# Side-chain swaps in a minibinder against a DUF4258 protein

The target is a DUF4258 domain-containing protein from Methanobacterium.

Target sequence: MSEDGDIYEILSFLKDIPENKIVFTGHVKEKIKDREIPYDLIVNSILNETPLAISKQDFSKFKVKYPFKYDKSRYDLVIIILVEPVTKTLKVITTYKENVKKRVREDGS

Starting binder: QDEEDAQEEFYRLIQQAINQFLALKKSGKNFSAEVEAKFKRILYRYYRRGGGGTYSEYRRFRRELRELIRELEAAQ

All structures and binding changes are computed rather than measured, reflecting how a structure prediction model judged each variant's interface.

## Step 1

With N19→D, F21→H and G53→T, predicted binding was reduced, and the starting design remained the current lead. In the binder's first helix, D19 traded hydrogen bonds to target K15 and T50 for a salt bridge with K15, while H21 added a hydrogen bond to target Y8. In the loop, T53 preserved the backbone bonds to target R103 and R105. The new polar contacts may not have repaid the loss at T50.

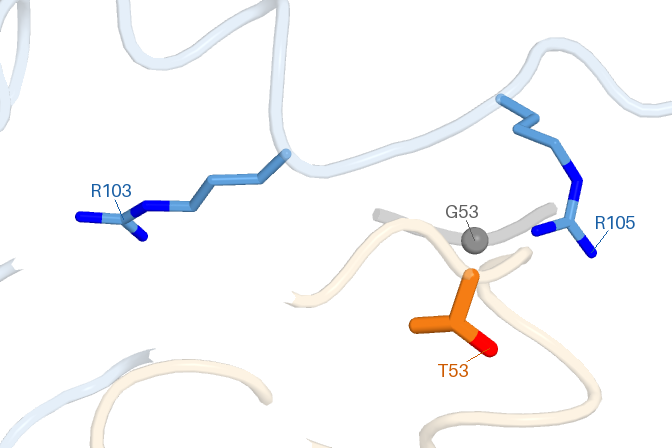
G53→T beside target R103 and R105, with the old side chain gray, the new one orange and target residues blue. These views use one predicted model apiece and draw its polar contacts as dashes; a bond that most other predictions lack is treated as absent in the text.

## Step 2

The variant with I18→S, K25→Y and G51→Y underperformed badly in silico and was dropped. I18 had rested against target L11 and T50, whereas K25 and loop residue G51 had only grazed the target. The model could not place this variant reliably, so lost hydrophobic contact or a crowded loop are only possible explanations.

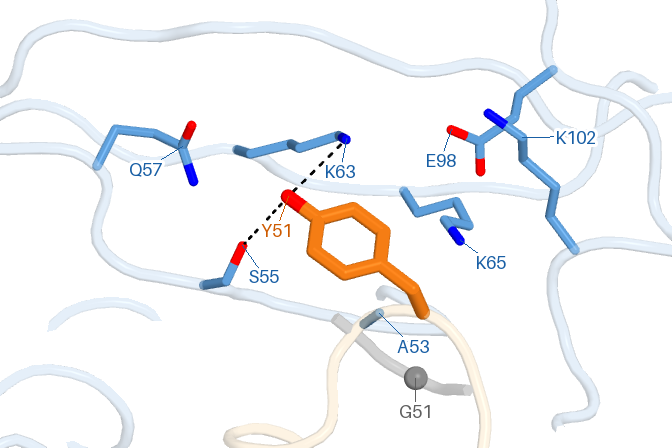
G51→Y with nearby target residues, including A53, K65 and K102.

## Step 3

The modelled interface deteriorated with I18→V, Y47→F and R49→K, so none was kept. Y47, in helix 2, had lain against target I7 and L52–I54 and hydrogen-bonded to the backbone of target P51. Phenylalanine, lacking the hydroxyl, lost that bond along with the I54 contact, a plausible cost. V18 touched target K15 instead of T50, and K49 no longer held a positive charge near target R105.

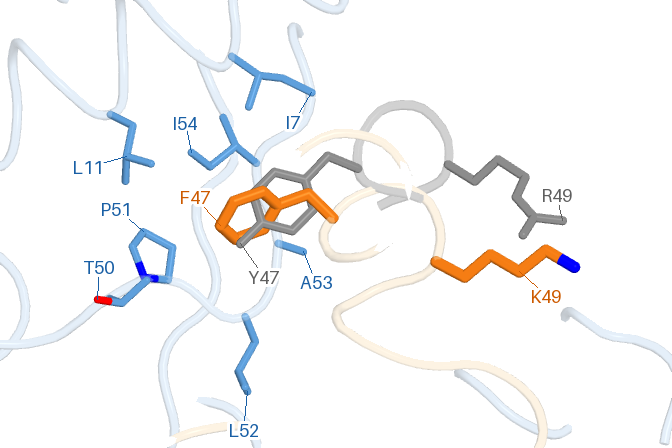
Y47→F and R49→K with target I7, L11 and T50–I54.

## Step 4

Combining Q15→A, F21→R and K26→A reduced predicted binding, leaving the current lead in place. A15 still touched target T50 but lost glutamine's hydrogen bond to that backbone and its contact with target L52. R21 scarcely reached target Y8, where an aromatic ring had sat, and position 26 had little contact to lose. Either of the first two swaps could account for the decline.

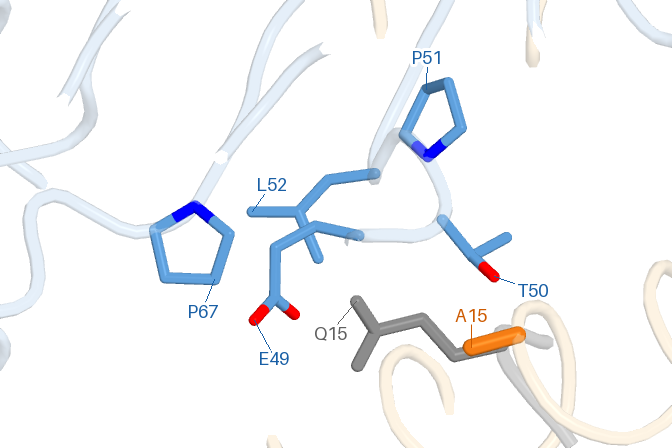
Q15→A with target E49–L52 and P67.

## Step 5

After Q7→R, G52→P and G53→I, predicted binding was essentially unchanged, and the swaps were not adopted. The binder shifted, R7 lost glutamine's hydrogen bond to target R103, and position 53 lost its backbone bonds to target R103 and R105. Binder L22 gained contact with target S12, but the contacts do not clearly explain the tolerance.

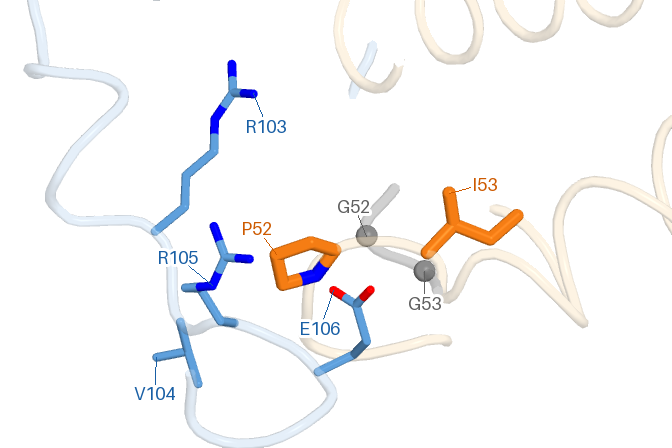
G52→P and G53→I with target R103–E106, the old binder overlaid on the new pose.

## Step 6

On its own, Y58→L underperformed in silico and was discarded. This helix 3 tyrosine had leaned on target R103 and hydrogen-bonded to its backbone; leucine merely brushed target V104. The site appears to suit a long aromatic side chain with a polar tip.

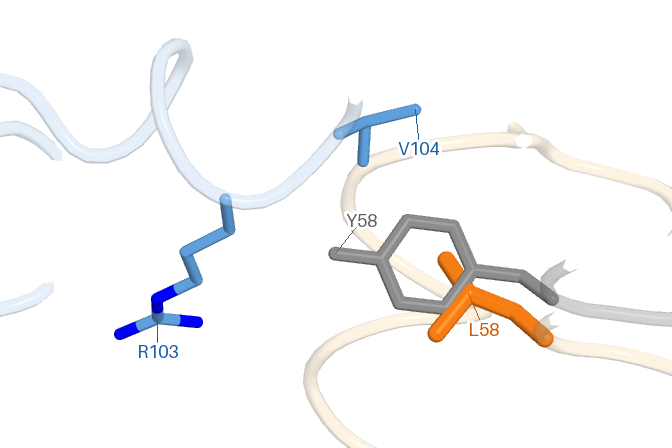
Y58→L beside target R103 and V104.

## Step 7

N19→H, L43→V and G53→D lowered predicted binding and were set aside. H19 still bonded to target K15 but not T50, the shorter V43 in helix 2 drew back from target L11, and D53 lost the loop's backbone bonds. Those bonds had also vanished in step 5 without a net penalty, so thinner packing at L11 may be the likelier cause.

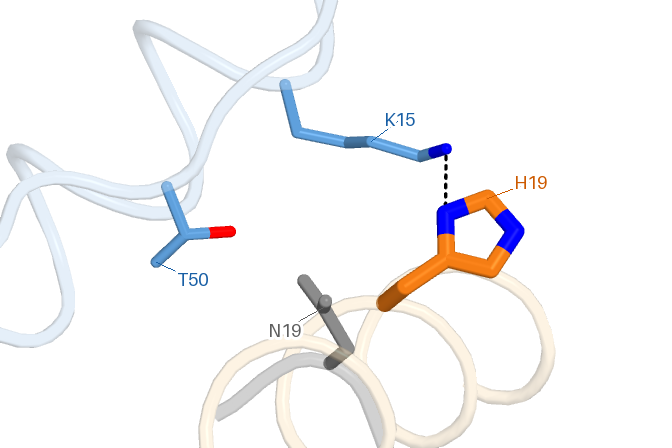
N19→H beside target K15 and T50.

## Step 8

G50→K left the modelled interface about level, and the current lead stayed. The loop's backbone hydrogen bond to target K65 disappeared, and lysine found no lasting partner. In the shifted pose, binder Y11 reached target E49 and P67 and binder L43 reached target I7, perhaps compensating.

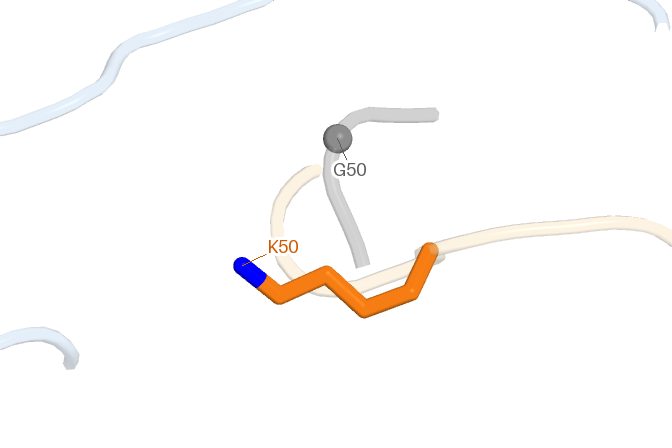
G50→K with the old binder overlaid on the new pose and no target residue close enough to draw.

## Step 9

L22→F improved predicted binding and became the current lead. Leucine, in helix 1, had touched target L11 and K15; phenylalanine retained both and added Y8 and S12. The broader ring probably covered more of this target helix, burying additional nonpolar surface.

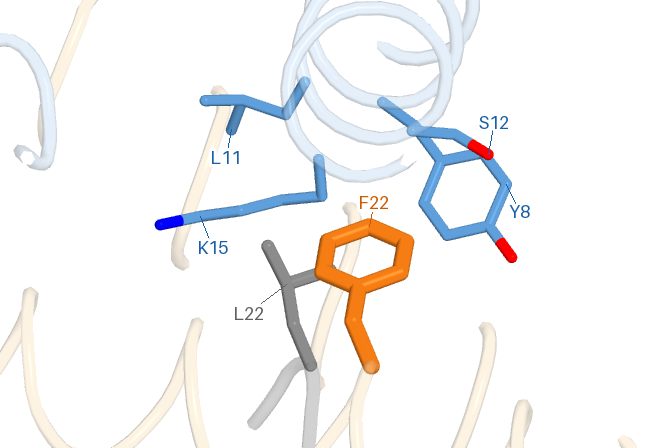
L22→F against target Y8, L11, S12 and K15.

## Step 10

Adding D2→T, F21→Y and Y44→Q gave a design that outperformed the current lead in silico and replaced it. Y21 maintained ring contact with target Y8 and added a hydrogen bond. Q44, in helix 2, still touched target D4 but no longer E3, and position 2 remained unengaged. Binder G52 also gained a backbone bond to target L52. No single swap can be credited.

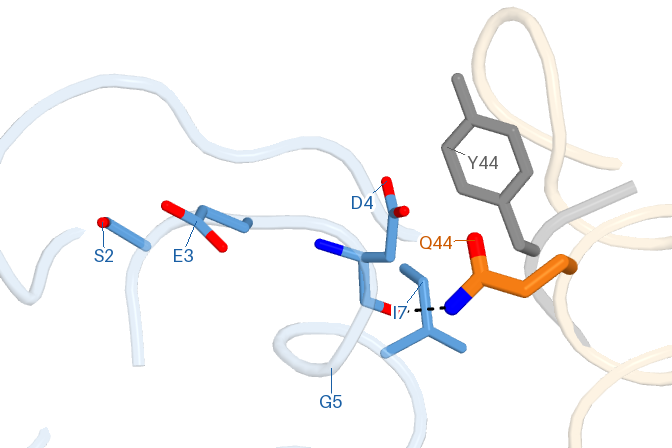
Y44→Q with target S2–G5 and I7.

## Step 11

With I18→V, K25→I and Y47→A, the modelled interface deteriorated sharply, and the variant was dropped. Of tyrosine's partners, A47 retained only target I7, losing P51–I54 and the backbone hydrogen bond, and the binder shifted. V18 sat against target L11 and T50, while I25 lost only a faint contact with target Y8. Removing the large ring was the likeliest cause.

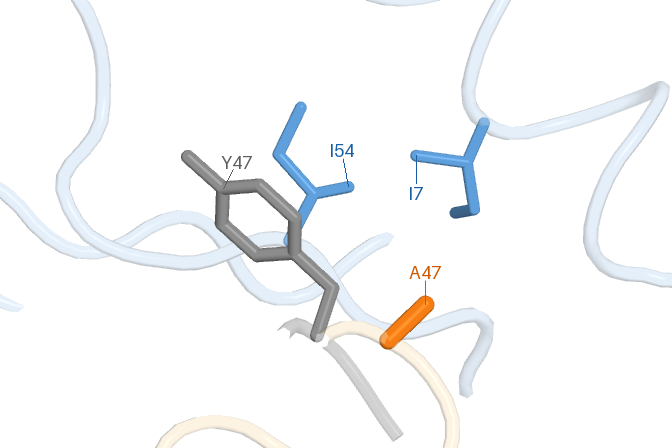
Y47→A with target I7 and I54, the old binder overlaid on the new pose.

## Step 12

Predicted binding improved with F10→A, I14→L and I18→V, and all three were carried forward. Position 10 stayed clear of the target, but L14 reached target T50, and V18 settled against target L11 and T50, which I18 had only skimmed in the preceding lead. The pose shifted, with binder Q7 bonding to target R103 and binder E3 meeting target V104. V18 had also appeared in two unsuccessful variants, so its value probably depended on the accompanying swaps.

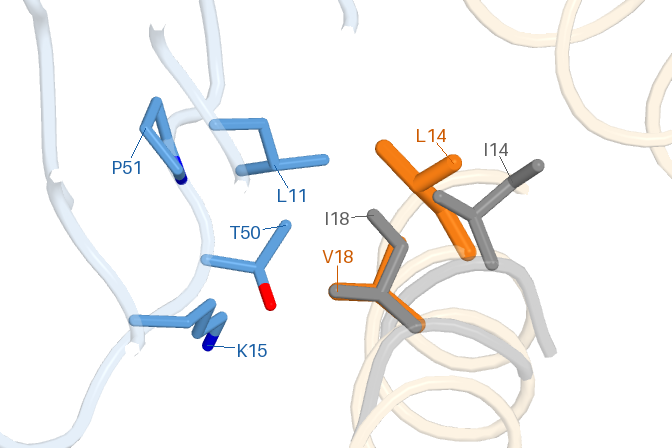
I18→V and I14→L with target L11, K15, T50 and P51.

## Step 13

Q7→N, F22→L and K40→A greatly reduced predicted binding and were rejected. The shorter N7 lost the hydrogen bond to target R103, L22 lost target L11, and A40 in helix 2 lost target Y8. As the binder moved, Y21's bond to target Y8 also broke. Step 9 suggests that giving up F22 contributed.

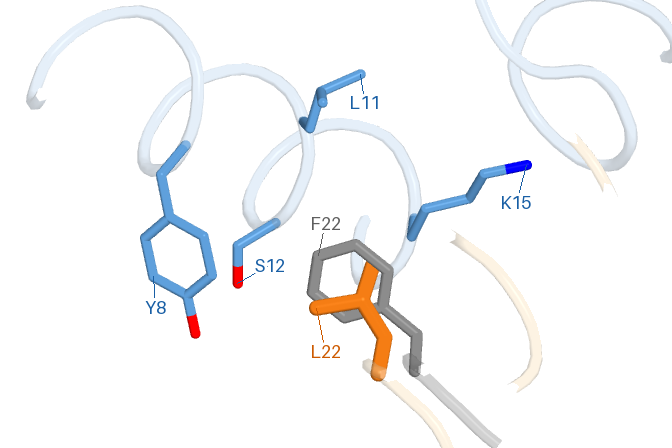
F22→L against target Y8, L11, S12 and K15.

## Step 14

The combination Y21→F, K40→F and E57→K fell far behind in silico, so the current lead stood. F21 lost the hydrogen bond to target Y8, while F40 spread across target D4, G5 and Y8. In helix 3, K57 exchanged a salt bridge with target R105 for one with D107. Placing a positive charge near R105, or a hydrophobic ring against acidic D4, may have been costly.

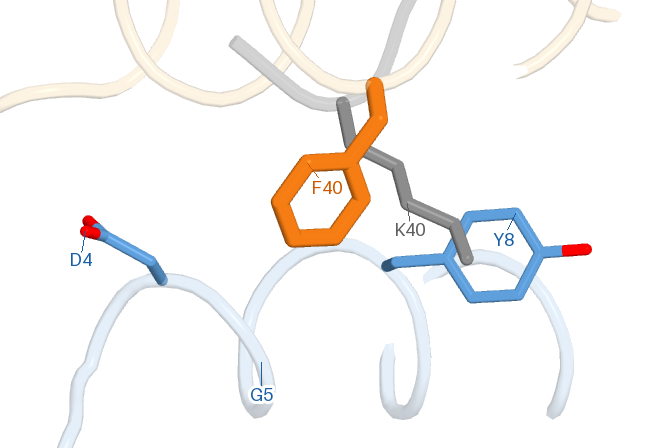
K40→F beside target D4, G5 and Y8.

## Step 15

Y21→F, K25→E and G53→L made no appreciable difference to predicted binding and were not retained. F21 again lost its hydrogen bond to target Y8, but E25 supplied one, possibly standing in for it. L53 preserved the bonds to target R103 and R105, which used the backbone rather than the side chain.

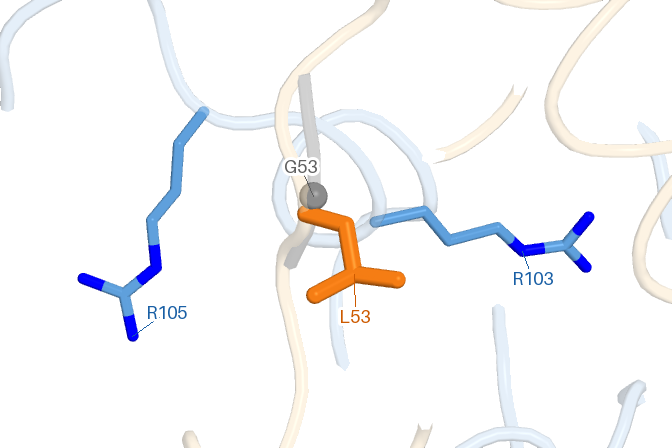
G53→L beside target R103 and R105.

## Step 16

With N19→E, predicted binding was practically unchanged, and the current lead was kept. Glutamate lost the hydrogen bond to target K15 and only grazed target N48. New bonds from binder Q15 to target E49 and binder Q44 to target D4 may have offset this.

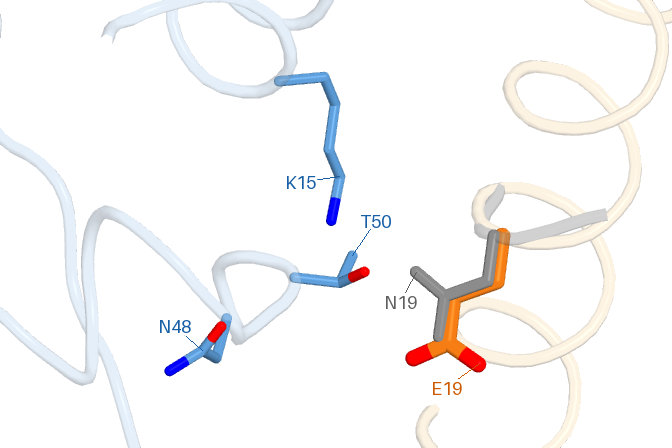
N19→E with target K15, N48 and T50.

## What the predictions favor

The best design came from step 12 and carried D2→T, F10→A, I14→L, I18→V, F21→Y, L22→F and Y44→Q. It far outperformed the start in silico, with a confidently modelled interface.

Final binder: QTEEDAQEEAYRLLQQAVNQYFALKKSGKNFSAEVEAKFKRILQRYYRRGGGGTYSEYRRFRRELRELIRELEAAQ

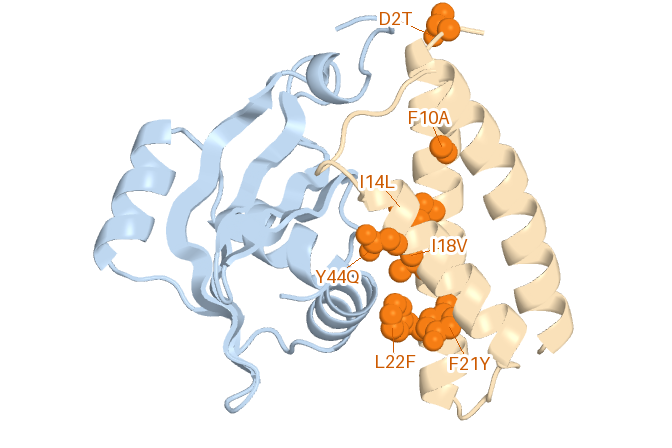
The final complex, with the target pale blue, the binder pale orange and side chains differing from the start as orange spheres.

The predictions favor broad coverage of the target helix bearing Y8 and L11: phenylalanine at binder position 22, an aromatic ring at 21 and leucine at 43, ideally with a hydrogen bond to target Y8. Binder L14 and V18 supply aliphatic contact around target T50. Tyrosines at binder positions 47 and 58 pair ring packing with hydrogen bonds to the backbones of target P51 and R103, and an acidic residue at 57 complements target R105.

The predictions disfavor replacing binder F22 or Y58 with leucine. Shrinking Y47 or L43 and reversing the charge at 57 also look risky, though these were tested only alongside other swaps. Binder positions 19, 50 and 53 tolerated some changes without any predicted gain.